The target is a cysteine proteinase inhibitor from flowering plants (Mesangiospermae).

Target sequence: MASGGWQPIVAAENDKEVEDIGKFAVEEHNKEANAGLSFVRVVGGRTQVVAGVNYDLTISARDTAGVTGTYEARVWVKAWENFKKLTSFKRLY

Starting binder: PDLRYVRYLRRMLREARRLIRERKEALRKLRQRIQQLQAMGGGPGAAQRRRTVRKYQYYYRRIYALLRAYIRDYREFRRLLRQALNA

Predicted structure:
């Protein structure tokens, strides 16, 4: 049985592509939930190769009151097609 | 024949076909992109392009392994369905 196939992202906080995916996730969440989060940084994450790559990112973002929170976002990416889709977004605390 | 089992097998076959189709399309597009990047040669950005090619070749191998696994599943479900209908 497939065990998920997740791999940690090495130095995710220094990866421009990962940062762009994190920004996309916050922007998509703001549109879908009518929210006003401001992206701060990607804290870490993992990838899973499927028919593309699923990213499971831990993101720091600031709300409209200026409070920094920690969020989990899942984004399905096919970089070779310039495709991204936010598949889940939630606050961890 | 056990109708609940037959319905289950037909559902598994449909799911396996979808997964196979999605992997085949992903592999086709990924191969095209790798070839495009390799054809650009050594000009500006060549080092970054070579890194991208290595990353995409890794993804290709992983997706290909999944495709082969789903093809095996499809063949097994088809065999089981034939047996269930001929019992």
């Amino acid at each position: 049985m497939a065990s998920g196939g997740w791999q940690p992202i090495v130095a995710a906080e220094n990866d421009k592509e990962v940062e762009d995916i994190g920004k996309f996730a916050v922007e998509e969440h703001n549109k879908e939930a009518n929210a006003g989060l401001s992206f701060v940084r990607v804290v870490g994450g993992r990838t899973q190769v499927v028919a593309g790559v699923n990213y499971d990112l831990t993101i720091s973002a600031r709300d409209t009151a200026g409070v920094t929170g920690t969020y989990e976002a899942r984004v399905w990416v096919k970089a070779w097609e310039n495709f991204k889709k936010l598949t889940s977004f939630k606050r961890l605390y | 024949p056990d109708l609940r089992y037959v319905r289950y097998l037909r559902r598994m076959l449909r799911e396996a076909r979808r997964l196979i189709r999605e992997r085949k399309e992903a592999l086709r597009k990924l191969r095209q992109r790798i070839q495009q990047l390799q054809a650009m040669g050594g000009g500006p950005g060549a080092a970054q392009r070579r890194r991208t090619v290595r990353k995409y070749q890794y993804y290709y191998r992983r997706i290909y392994a999944l495709l082969r696994a789903y093809i095996r599943d499809y063949r097994e479900f088809r065999r089981l369905l034939r047996q269930a209908l001929n019992a």

All structures here are modeled, so every effect on binding is a prediction rather than a measurement.

Problem: Could E22R/K29L/Y58S/L66I boost the binder's affinity for the target?

Solution: No, predicted binding falls. Originally, binder K29 forms a salt bridge with target E81, L66 rests against target V50, and E22 and Y58 graze target A51 and V49. The variant cannot be placed reliably. Leucine cannot keep the salt bridge, but any of the replacements could be responsible.

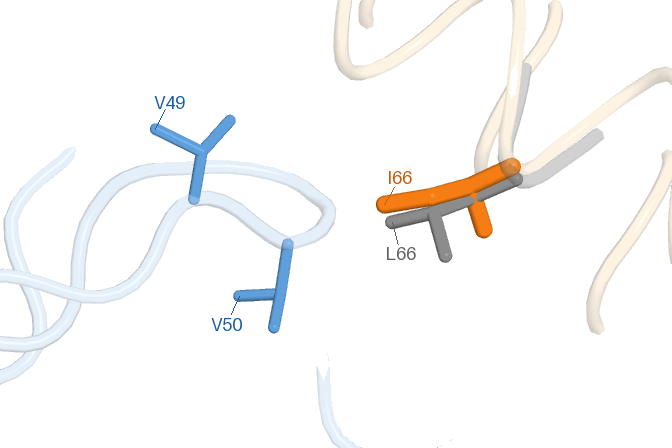
Binder L66I near target V49 and V50, with the old side chain gray, the new one orange and target residues blue. Dashes in these pictures mark polar contacts in a single prediction; some don't hold up in repeat predictions, and the text doesn't count them.

Problem: What is the call on I63R: keep, cut or indifferent?

Solution: Cut; modeled binding worsens. I63, on the binder's second helix, lies against target V49, and with arginine the binding mode becomes uncertain. A long, charged side chain probably suits this nonpolar surface poorly.

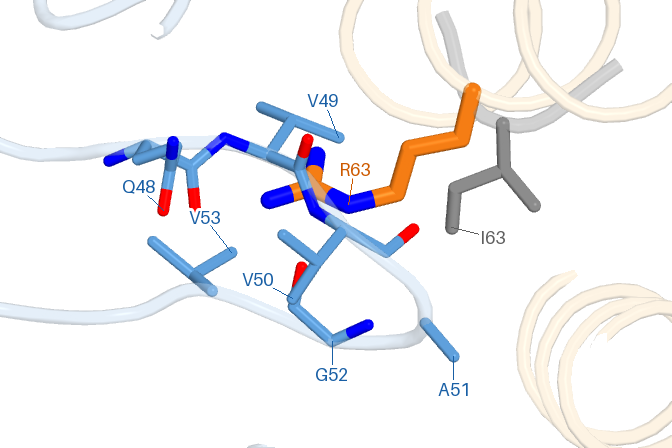
Binder I63R, overlaid on the earlier pose, beside target Q48 through V53.

Problem: Tighter or looser binding after L30H?

Solution: Looser, the model predicts. L30, on the binder's first helix, touches target W80, while the histidine variant finds no dependable placement. A polar ring is probably a poorer partner than leucine for this tryptophan.

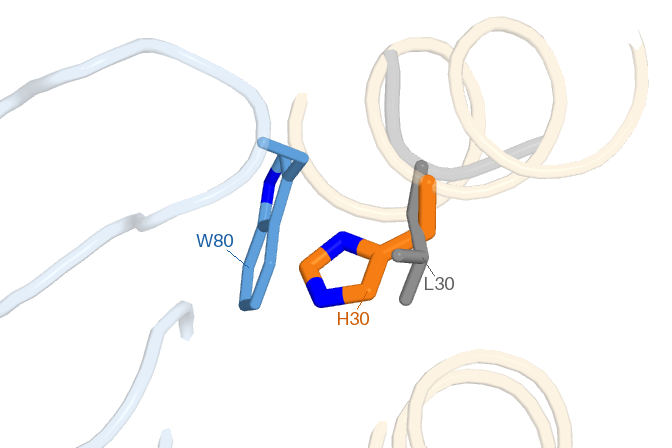
Binder L30H, overlaid on the earlier pose, beside target W80.

Problem: Could R23Y strengthen binding?

Solution: Yes, predicted binding improves, making this the best design so far. On the first helix, R23 contacts target A51; tyrosine covers both V50 and A51 and hydrogen-bonds to the A51 backbone. Binder L66 moves from target V50 to V49. A broad ring plausibly fits this hydrophobic loop better than arginine does.

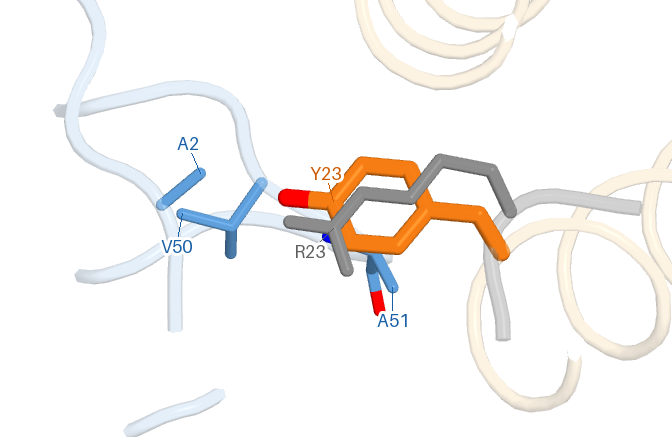
Binder R23Y with target A2, V50 and A51.

Problem: Keep, cut or shrug at A26F?

Solution: Cut; computed binding worsens sharply. Binder A26 sits against target A51, one helical turn beyond Y23, and phenylalanine leaves the complex without a trustworthy arrangement. The ring is probably too large for the space.

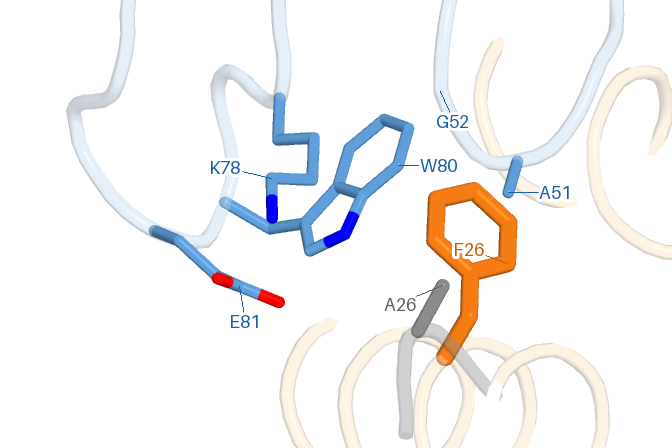
Binder A26F with target A51, G52, K78, W80 and E81.

Problem: Is binding tighter or looser with I63M?

Solution: Much tighter in the model, and M63 is carried forward. In the best design so far, binder I63 touches target W80; methionine reaches A51 as well. Its flexible, unbranched chain may fit between them while keeping the site nonpolar. Elsewhere, binder A16 meets target M1, and L66 trades target V49 for A2.

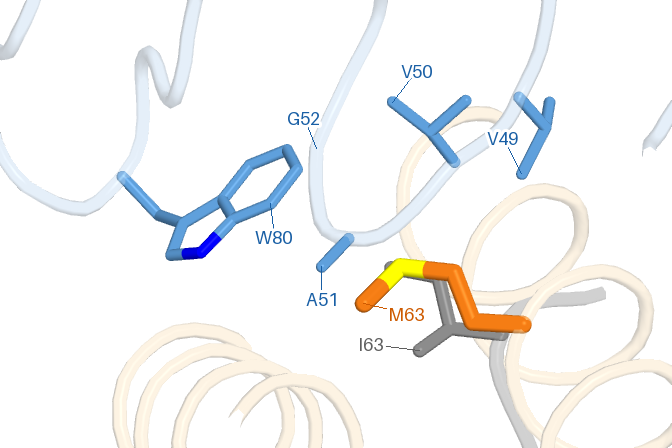
Binder I63M with target V49 through G52 and W80.

Problem: Could Y5R/Y56W/L80Q raise affinity?

Solution: Yes, binding is predicted to rise, and all three replacements stay. On the second helix, Y56 contacts target W80, and the larger tryptophan extends to A79 too. Binder positions 5 and 80 have no lasting target contact before or after, while A16 and E22 lose target M1 and W76, respectively. Wider coverage by W56 is a plausible cause, though it is not isolated.

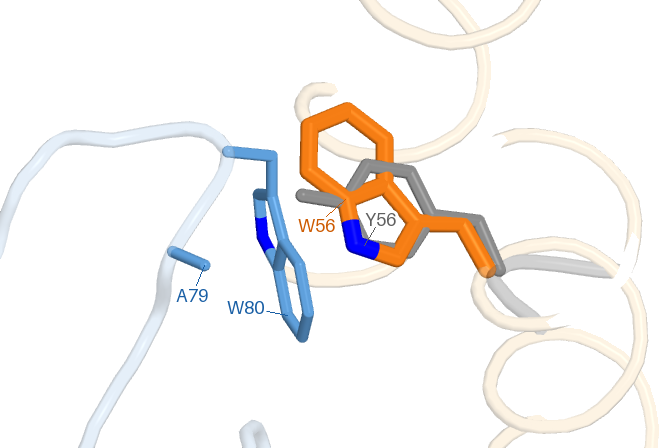
Binder Y56W with target A79 and W80.

Problem: What is the verdict on Y59M?

Solution: Cut; predicted binding drops steeply. From the second helix, tyrosine and methionine both touch target V49, V53 and W80, and binder L66 even regains V49. The contacts alone do not explain the loss. Perhaps a rigid, flat ring fills this hydrophobic patch more completely.

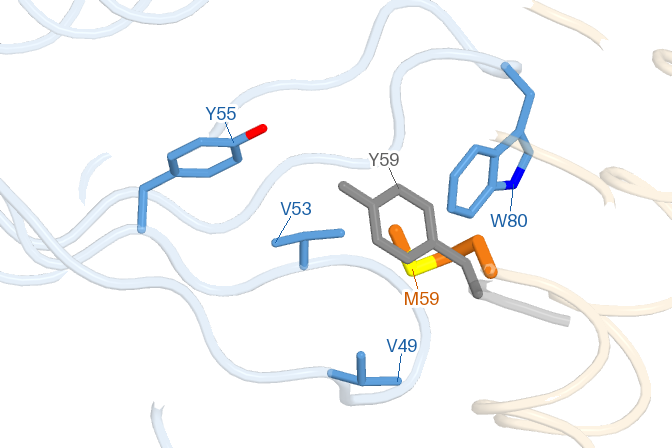
Binder Y59M with target V49, V53, Y55 and W80.

Problem: Tighter or looser after E15P?

Solution: Looser, by prediction. Binder E15 lies against target M1, and proline does not. Binder L19, Y70 and D73 also lose M1, although A69 gains target A2. Proline lacks the backbone NH used in helical hydrogen bonding, so it may distort the first helix.

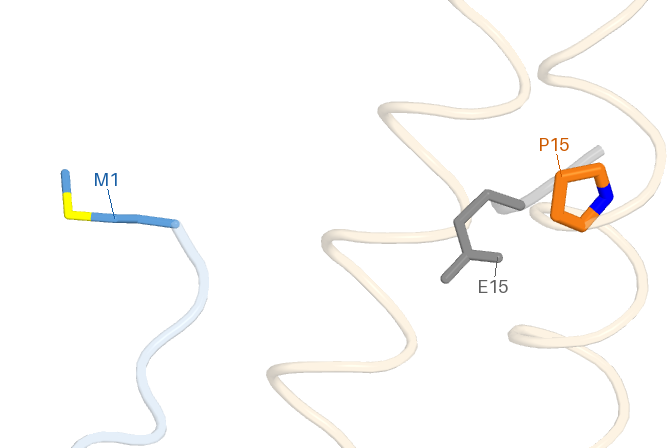
Binder E15P with target M1.

Problem: Could Y23F boost binding?

Solution: No, modeled binding stays about level, and Y23 remains. Phenylalanine still covers target V50 and A51 but loses the backbone hydrogen bond. Binder M63 and L66 gain target V49, while Y59 loses W80. The ring seems to matter more than its hydroxyl.

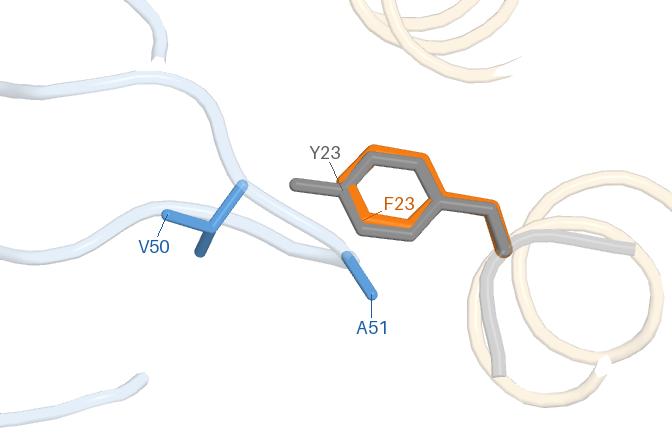
Binder Y23F with target V50 and A51.

Problem: Keep, cut or indifferent on A16L/K29R/M63I?

Solution: Cut; binding is predicted to be far weaker. Binder L16 touches target M1 more fully than alanine does, but R29 stays beside target E81 without lysine's salt bridge, and I63 holds W80 while losing A51. Undoing I63M, which helps greatly by itself, is a likely cause, though the other replacements may contribute.

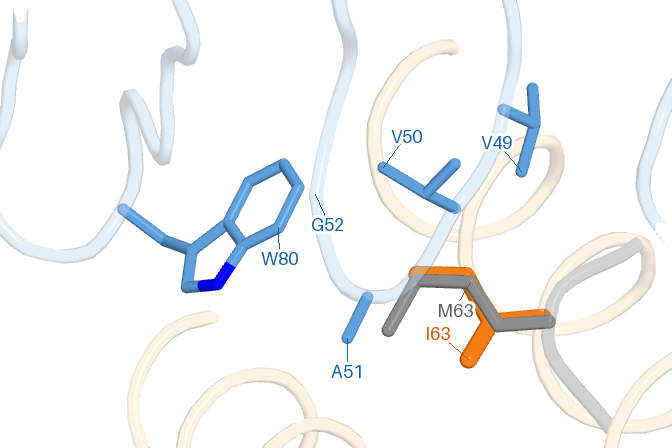
Binder M63I with target V49 through G52 and W80.

Problem: Does M12Y make binding tighter or looser?

Solution: Looser, as computed. Binder M12, on the first helix, only brushes target M1, and tyrosine makes no persistent contact. Binder D73 also loses M1, while L66 gains V49. These small changes do not clearly explain the decline.

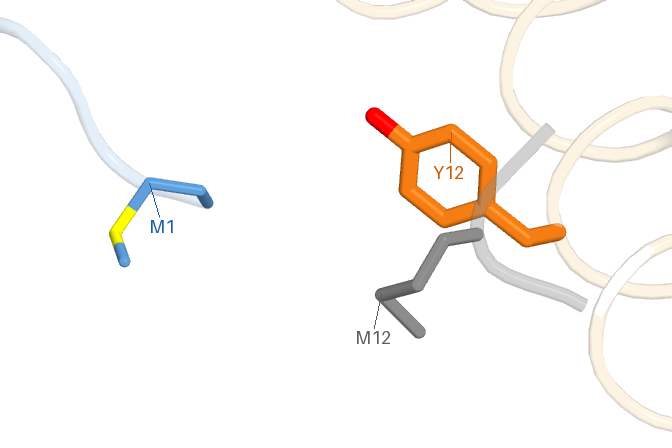
Binder M12Y with target M1.

Problem: Could L19K/A26V/L67W/Q83R improve affinity?

Solution: Yes, it is predicted to, and this becomes the best design so far. Binder A26 touches only target A51, whereas valine also reaches K78 and W80, perhaps filling space that phenylalanine overfills. Binder M63 gains target V49 and G52, and L66 moves from A2 to V49. Binder positions 19, 70 and 73 let go of target M1, suggesting that it is dispensable, and positions 67 and 83 remain outside the interface. No single replacement can be credited.

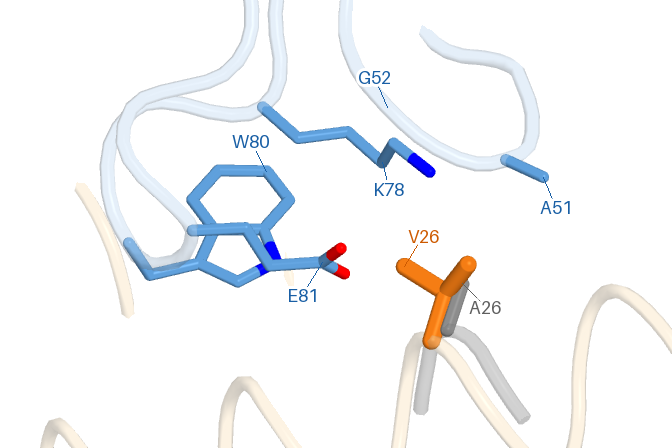
Binder A26V with target A51, G52, K78, W80 and E81.

Problem: What is the call on E22K?

Solution: Cut; modeled binding worsens greatly. Binder E22, on the first helix, touches target A51. Lysine adds target W76, but the binder shifts position and L66 loses V49. Reversing the charge on an already very positive binder may upset its fit, so an added contact need not be a gain.

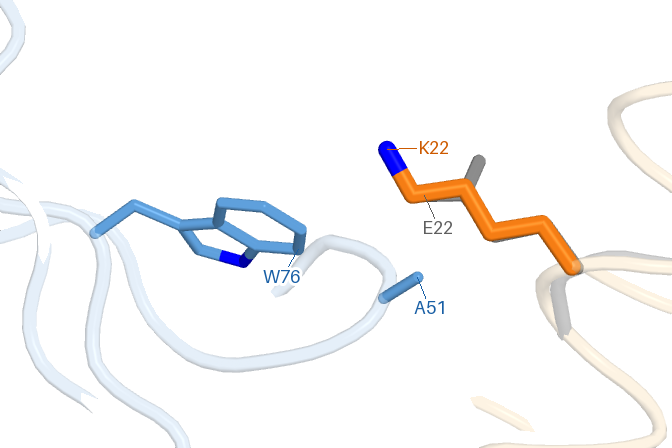
Binder E22K with target A51 and W76.

Problem: Tighter or looser binding after W56V?

Solution: Far looser, the model predicts. Binder W56 covers target A79 and W80, and with valine no convincing placement emerges. Valine is hydrophobic too, but probably too short to reach across this surface as tyrosine and tryptophan do.

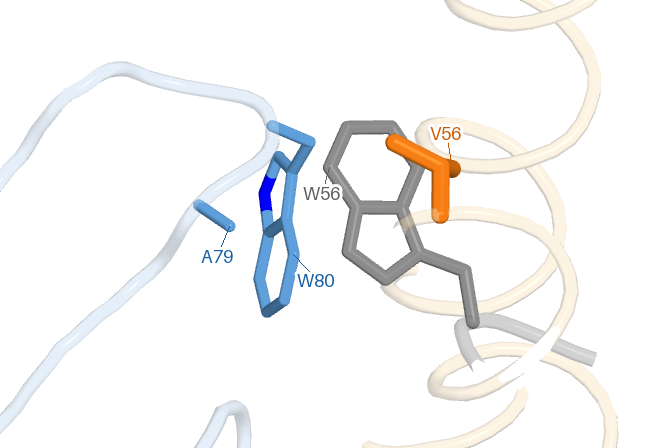
Binder W56V with target A79 and W80.

Problem: Could Y23H strengthen binding?

Solution: No, predicted binding declines. Histidine still meets target V50 and A51, without the backbone hydrogen bond. Since phenylalanine lacks that bond at no clear cost, the smaller, more polar ring is the likelier problem.

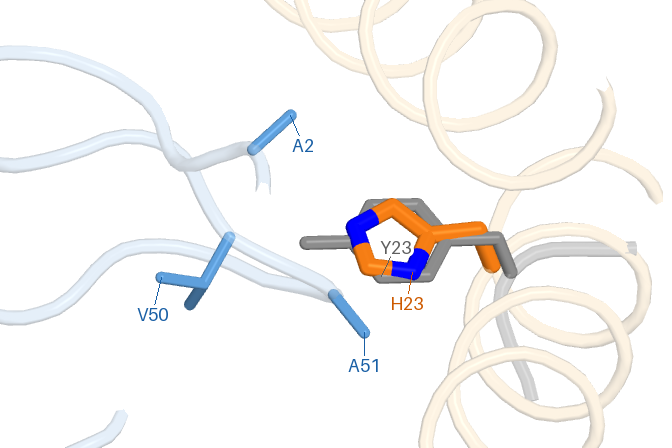
Binder Y23H with target A2, V50 and A51.

Problem: Keep, cut or indifferent on V26A/K55R/R62L?

Solution: Cut; computed binding worsens. Binder A26 gives up target K78 and W80, and M63 loses V49 and G52. On the second helix, the K55 salt bridge to target E17 fades to a glancing contact with arginine, while L62 touches target V49 just as R62 does. The lost packing and the lost salt bridge are both plausible causes.

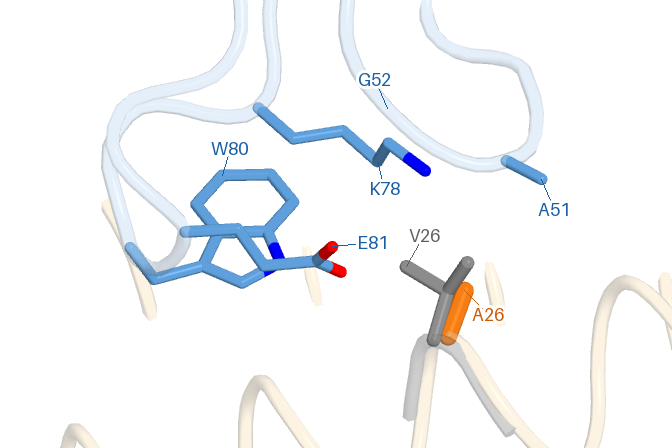
Binder V26A with target A51, G52, K78, W80 and E81.

Problem: Is binding tighter or looser with Y23M?

Solution: Looser, by prediction. Methionine keeps target V50 and A51 but not the hydrogen bond, and binder Y59 loses target W80. Phenylalanine shows the same losses with level modeled binding, so this position appears to need a broad, flat ring as well as hydrophobicity.

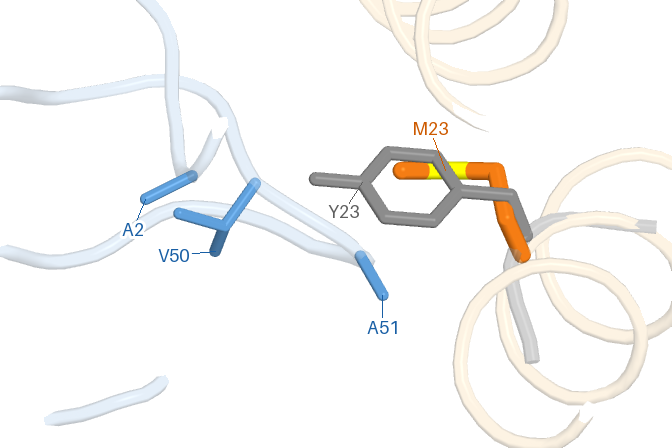
Binder Y23M with target A2, V50 and A51.

The best design overall carries Y5R/L19K/R23Y/A26V/Y56W/I63M/L67W/L80Q/Q83R. Its modeled interface is confident, and it is predicted to bind far better than the starting binder.

Final binder: PDLRRVRYLRRMLREARRKIREYKEVLRKLRQRIQQLQAMGGGPGAAQRRRTVRKWQYYYRRMYALWRAYIRDYREFRRQLRRALNA

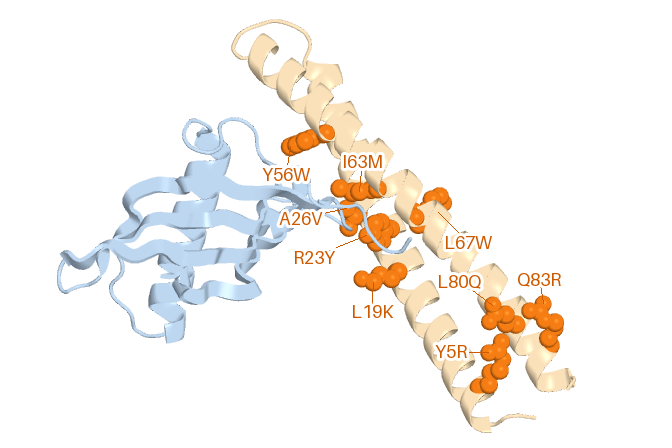
The final complex, with the target pale blue, the binder pale orange and side chains that differ from the start as orange spheres.

The predictions favor a binder that wraps target W80 and the V49 to V53 stretch in well-fitted hydrophobic side chains. On the binder's first helix, that means tyrosine or phenylalanine at 23 over target V50 and A51, a compact residue such as valine at 26, and leucine at 30 against W80, whose backbone also hydrogen-bonds to binder R33. On the second helix, they favor a large aromatic at 56, tyrosine at 59 and methionine at 63, with R62 and L66 bordering target V49.

The best model also retains binder E22 and the salt bridges from binder K29 and K55 to target E81 and E17, although neither bridge is tested alone. Contacts with target M1 appear optional.

In the binder, the predictions argue against proline at 15, tyrosine at 12, lysine at 22, histidine or methionine at 23, a bulky ring at 26, histidine at 30, a short side chain at 56, methionine at 59 and arginine at 63.